Improving a minibinder against a BON domain protein

The target is a BON domain-containing protein from Planctomycetota.

Target sequence: MQQSSTSQPDASFAVQADSHRNTSDRESSQETAVIKRIRFAFSTNPKVRAFSAGLQVSLEGSRIVLQGQAPSEADRQSLTALIRQAGVLGQICNHVLVG

Starting binder: SEEEFEKFVEELEKMMEKLFEKIKNNPKKKEYGKKIYKAFLKLKELGSEEGIGDAATYLYLIAEAEDEEVDELYEEAIKTLKKRIEKEKRKKAQ

In silico complex, binder last:
Amino acid sequence: MQQSSTSQPDASFAVQADSHRNTSDRESSQETAVIKRIRFAFSTNPKVRAFSAGLQVSLEGSRIVLQGQAPSEADRQSLTALIRQAGVLGQICNHVLVG
Amino acid sequence: SEEEFEKFVEELEKMMEKLFEKIKNNPKKKEYGKKIYKAFLKLKELGSEEGIGDAATYLYLIAEAEDEEVDELYEEAIKTLKKRIEKEKRKKAQ
């Protein structure tokens, strides 16, 4: 079958294996730190902590993506303000639904 | 309610205890953390749920900051917390 010295300069094989299987598992520690910071800020705010455990917080490049549900539009809007208060400067895509 | 507030305070103090453990060997972060904790205690005395939460978050940010960022971060934190303390004092004086 395939032997070890095949196509080593040809990065397409190695790149495919690294890029599509391990990308989600190899999130940078910096991306994880940003999400942890956001989660901490949510857990310390009295209006948000009640529903924030059910939210999804993720990064798409430098963009912060929020998904899930909030009890009201005011609660939904609070999420963006809290992220900014936590010193996070990336674009925020607030896809949280009200209801 | 007063019981829910006290429970929230306990939760925040447990979180902050872990943060102080993380910074125990960093003298600058310890000093800044102590001042943020004093603001936390004043906000707790004033009954400010948002204020004590904000103080805990600022301690988190201090703990995670790079050494080059921590001074500016601390100045913003204490400025914001002092503004909230004055706002809460005004509400109590009514």

All structures and binding effects here, however believable, are computed rather than measured.

Q: With the starting binder as the parent, what does the swap E11Y in its first helix do?

A: The candidate is predicted to bind far worse. The parent's Glu11 forms a salt bridge with target Arg49. Tyrosine has no negative charge to offer the arginine, which may be why no reliable complex emerges.

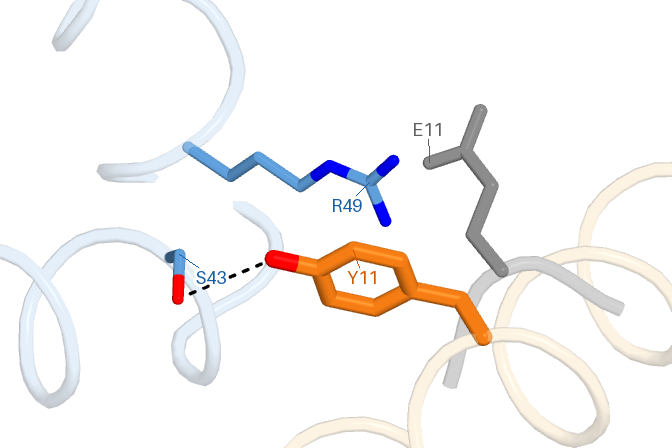
E11Y beside target Ser43 and Arg49, with the old side chain gray, the new one orange and target residues blue. Each close-up shows one of several predicted models, with close polar atoms joined by dashes; the description keeps to bonds found in a majority of the models.

Q: What about L61F, in the third helix?

A: It is predicted to bind far worse, and its placement is uncertain. Binder Leu61 rests against target Arg37 and Ala86, where a rigid ring may fit less well than leucine's branched chain.

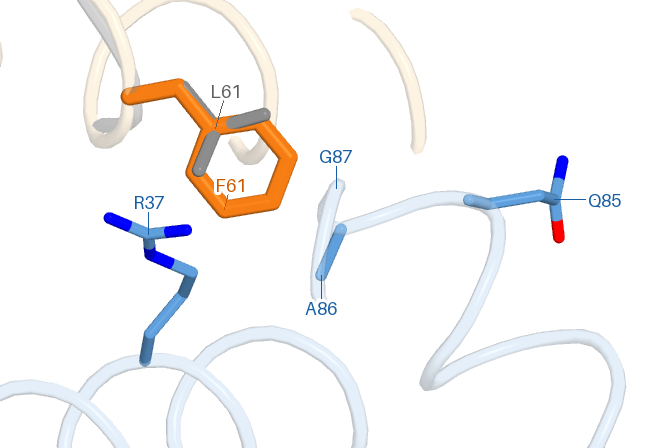
L61F overlaid on the parent's pose, with target Arg37 and Ala86.

Q: How does F8R/T57N/Y60F, spanning both helices, fare?

A: This candidate is also predicted to bind far worse. In the parent, Phe8 touches target Thr44, Pro46 and Arg49, Thr57 meets target Ala41 and hydrogen-bonds to Thr44, and Tyr60 lies against target Arg37 and Phe40. The new arginine might repel target Arg49, but no single swap can be blamed.

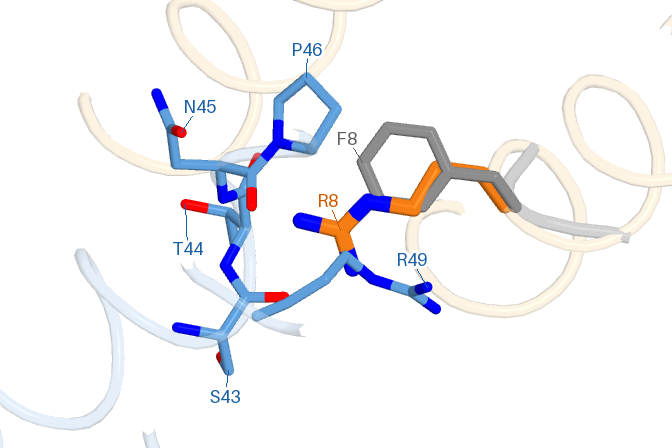
F8R overlaid on the parent's pose, with target Thr44, Pro46 and Arg49.

Q: What happens with L61A?

A: The binder is predicted to bind far worse. Alanine probably cannot fill the space beside target Arg37 and Ala86. Taken with phenylalanine, this suggests that size and shape matter here as well as hydrophobicity.

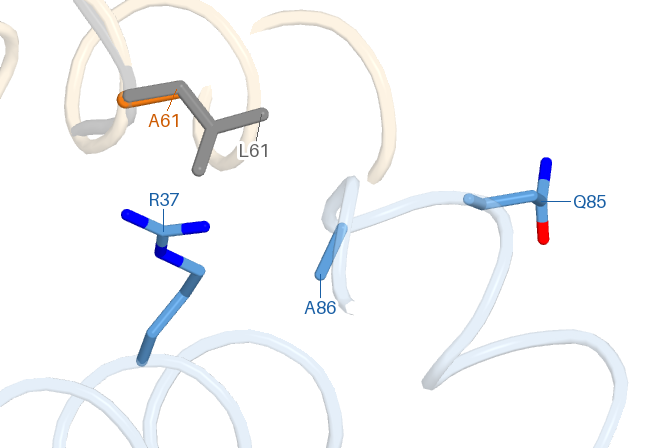
L61A overlaid on the parent's pose, with target Arg37 and Ala86.

Q: And F8V?

A: With valine, the candidate is predicted to bind far worse. The short side chain may not reach the target surface around Pro46, though there is no dependable structure to confirm this.

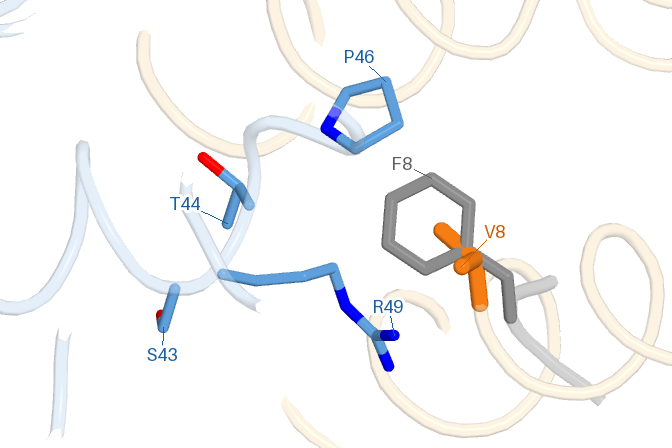
F8V overlaid on the parent's pose, with target Thr44, Pro46 and Arg49.

Q: What comes of E11D/E49I/G53Q?

A: The combination is predicted to bind far worse. Aspartate keeps the charge facing target Arg49 but shortens its reach. In the third helix, isoleucine replaces a glutamate lying against target Pro46, and glutamine adds bulk where glycine grazes target Thr44. Any of these could contribute.

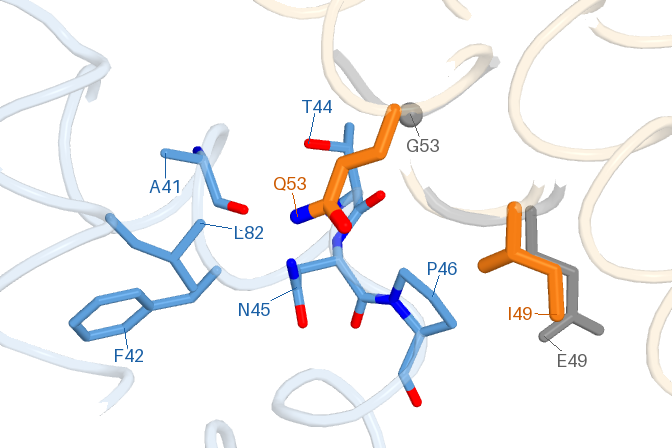
E49I/G53Q overlaid on the parent's pose, with target Thr44 and Pro46.

Q: How does the third helix respond to G53N/T57D/L61E?

A: This version is predicted to bind far worse, with no trustworthy placement. Acids replace side chains that cover target Ala41 and Ala86, and burying charge is generally costly. Crowding by binder Asn53 is another possibility.

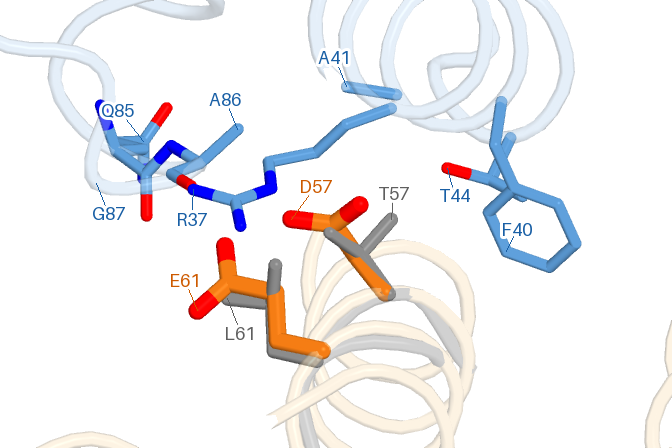
T57D/L61E overlaid on the parent's pose, with target Arg37, Ala41, Thr44 and Ala86.

Q: What is the effect of D54T/L61Y/R84F?

A: The candidate is predicted to bind worse. Its Tyr61 still meets target Arg37 and Ala86, so a ring can be accommodated in this setting. However, its Thr54 loses aspartate's faint contact with target Gln85, and its Leu19 leaves target Phe40. Binder position 84, in the fourth helix, makes no lasting contact before or after. The swaps' separate effects are unknown.

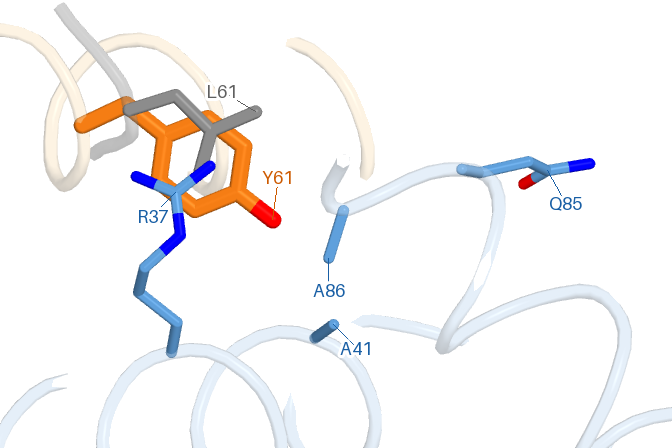
L61Y with target Arg37, Ala41, Gln85 and Ala86.

Q: What does E11S do?

A: It is predicted to bind far worse. Serine is short and neutral, and cannot form the salt bridge to target Arg49. The replacements tried here are all consistent with a need for glutamate's charge and length.

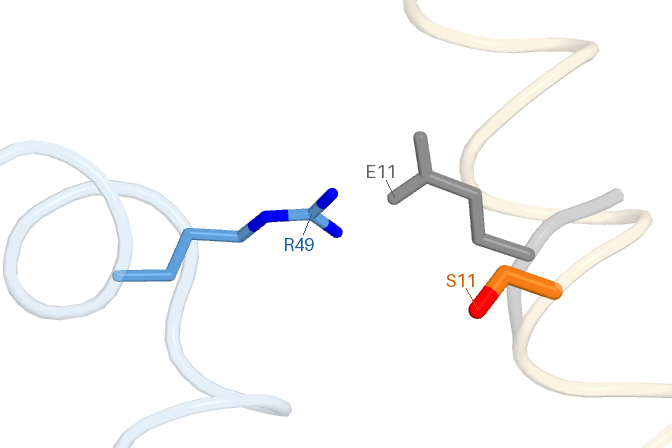
E11S with target Arg49.

Q: How about E49A?

A: This candidate is predicted to bind better and becomes the parent. Binder Ala49 touches target Pro46, as glutamate did. A methyl group may suit the nonpolar proline ring better than an acid does, but the contacts alone do not explain the gain.

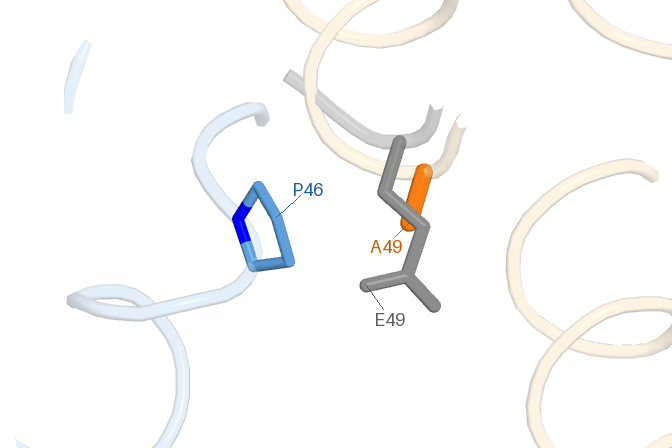
E49A with target Pro46.

Q: What does F8L do in this parent?

A: The result is predicted to bind far worse, so Phe8 stays. Its ring spans target Thr44, Pro46 and Arg49, and this parent may depend on that broad contact. The leucine version cannot be placed reliably.

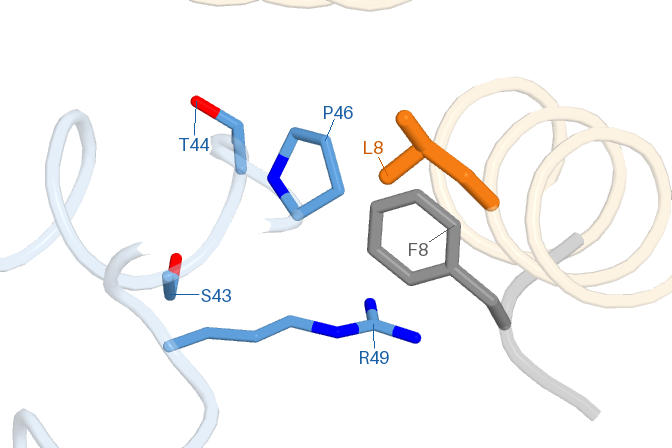
F8L with target Thr44, Pro46 and Arg49.

Q: What follows from L19E/D54H/Y58R?

A: The candidate is predicted to bind better, and all three swaps join E49A in the parent. In the first helix, Glu19 only brushes target Phe40, where leucine sat firmly. In the third, His54 lies against target Gln85, replacing aspartate's hydrogen bond, and Arg58 just reaches the same glutamine, whereas tyrosine had no lasting contact. The binder's unchanged Arg84 also gains a hydrogen bond to it. Surrounding this polar side chain with polar partners plausibly helps, although no swap can be credited alone.

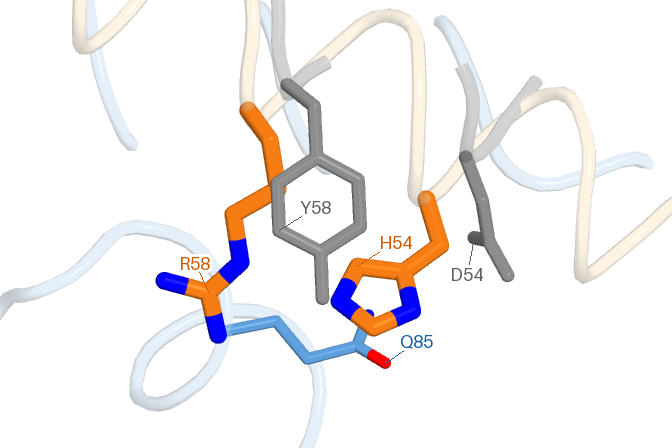
D54H/Y58R with target Gln85.

Q: How does G53E fare?

A: It is predicted to bind far worse. The parent's Gly53 comes close enough to target Thr44 for a backbone hydrogen bond. Such a tight approach probably leaves little room for a long, charged side chain.

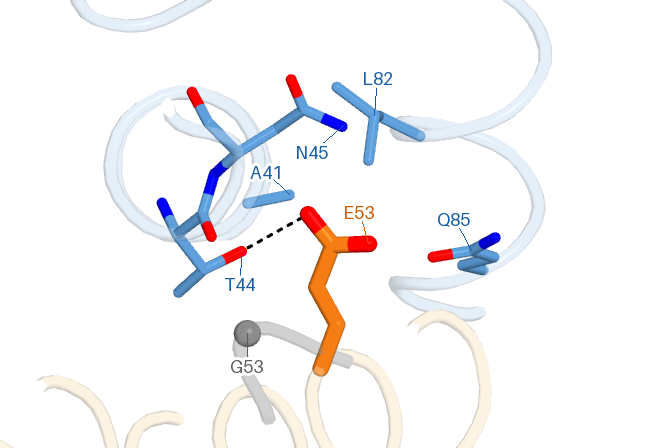
G53E with target Ala41, Thr44 and Asn45.

Q: And G53E/T57N/Y60F?

A: This too is predicted to bind far worse. Besides replacing the glycine, it changes binder Thr57, which touches target Ala41 and Ala86 and hydrogen-bonds to Thr44, and removes the hydroxyl of binder Tyr60. Since G53E alone causes a large predicted loss, little can be concluded about the other two swaps.

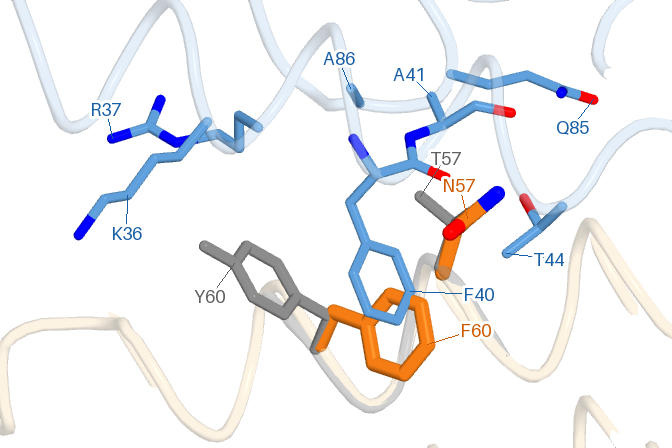
T57N/Y60F overlaid on the parent's pose, with target Arg37, Phe40, Ala41 and Thr44.

Q: What does F8L do in the current parent?

A: Here it is predicted to bind better, and it is carried forward. Binder Leu8 keeps only the contact with target Pro46. Binder Ala49 and Glu50 leave that proline and Gly53 loses its bond to target Thr44, while binder Arg58 gains a hydrogen bond to the backbone of target Gln85. Only L19E/D54H/Y58R separates this candidate from the earlier F8L one, so the swap's effect depends on its background. Perhaps support around target Gln85 lets the binder settle differently and do without the ring.

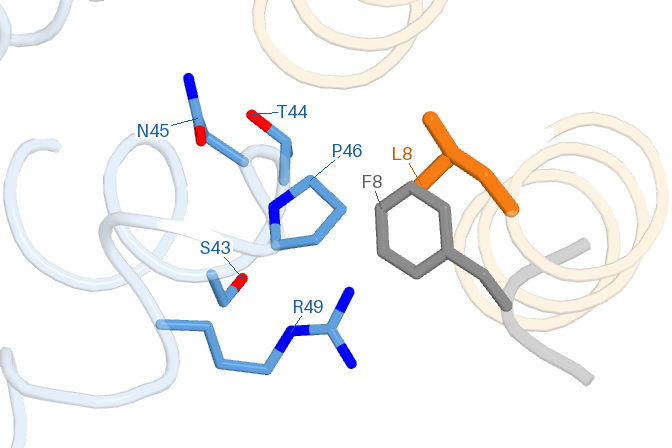
F8L with target Thr44, Asn45, Pro46 and Arg49.

Q: What about L12V, a helical turn along?

A: The candidate is predicted to bind worse, and the parent stands. Binder Leu12 reaches target Thr44, while the shorter valine holds no stable contact. A new contact between binder Glu64 and target Arg37 apparently does not compensate.

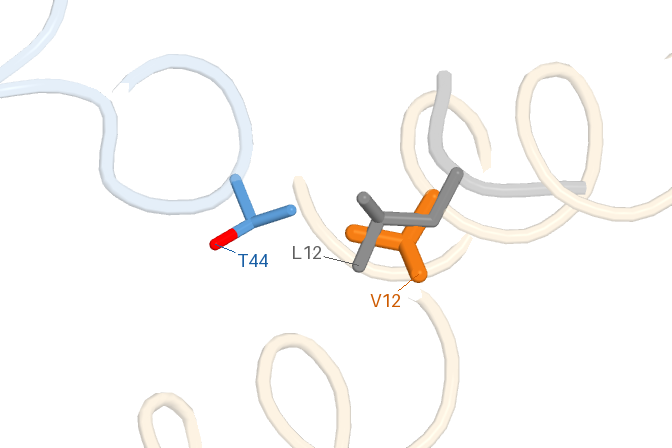
L12V with target Thr44.

The best design overall carries F8L/L19E/E49A/D54H/Y58R and is predicted to bind far better than the starting binder, with a confidently modelled interface.

Final sequence: SEEEFEKLVEELEKMMEKEFEKIKNNPKKKEYGKKIYKAFLKLKELGSAEGIGHAATRLYLIAEAEDEEVDELYEEAIKTLKKRIEKEKRKKAQ

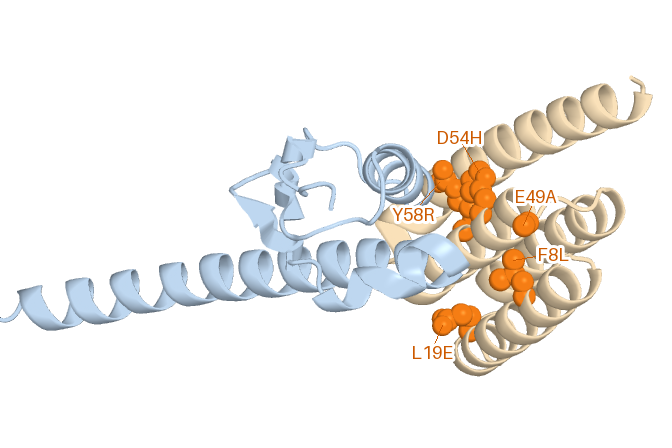
The final complex, with the target pale blue, the binder pale orange and side chains that differ from the start as orange spheres.

Against this target, the predictions favor a first helix with a long acidic side chain, Glu11, facing target Arg49, and hydrophobic side chains of sufficient reach around it: Leu8 on target Pro46, Leu12 on target Thr44, and Met15 on target Phe40 and Ser43. Leucine beats phenylalanine at position 8 only in the background containing L19E/D54H/Y58R.

In the third helix, they favor a small Ala49, glycine at 53, compact Thr57 against target Ala41 and Ala86, aromatic Tyr60 against target Arg37 and Phe40, and medium-sized Leu61 against target Arg37 and Ala86. The binder's polar His54 and Arg58 engage target Gln85, and its fourth-helix Glu69 forms a salt bridge with target Arg37. Binder positions 15 and 69 are never varied, and 54, 57, 58 and 60 change only in combinations, so those preferences are less certain.

The predictions argue against removing the charge at binder position 11, shortening 8 or 12 to valine, adding bulk at 53, or replacing Leu61 with a much smaller or an aromatic side chain.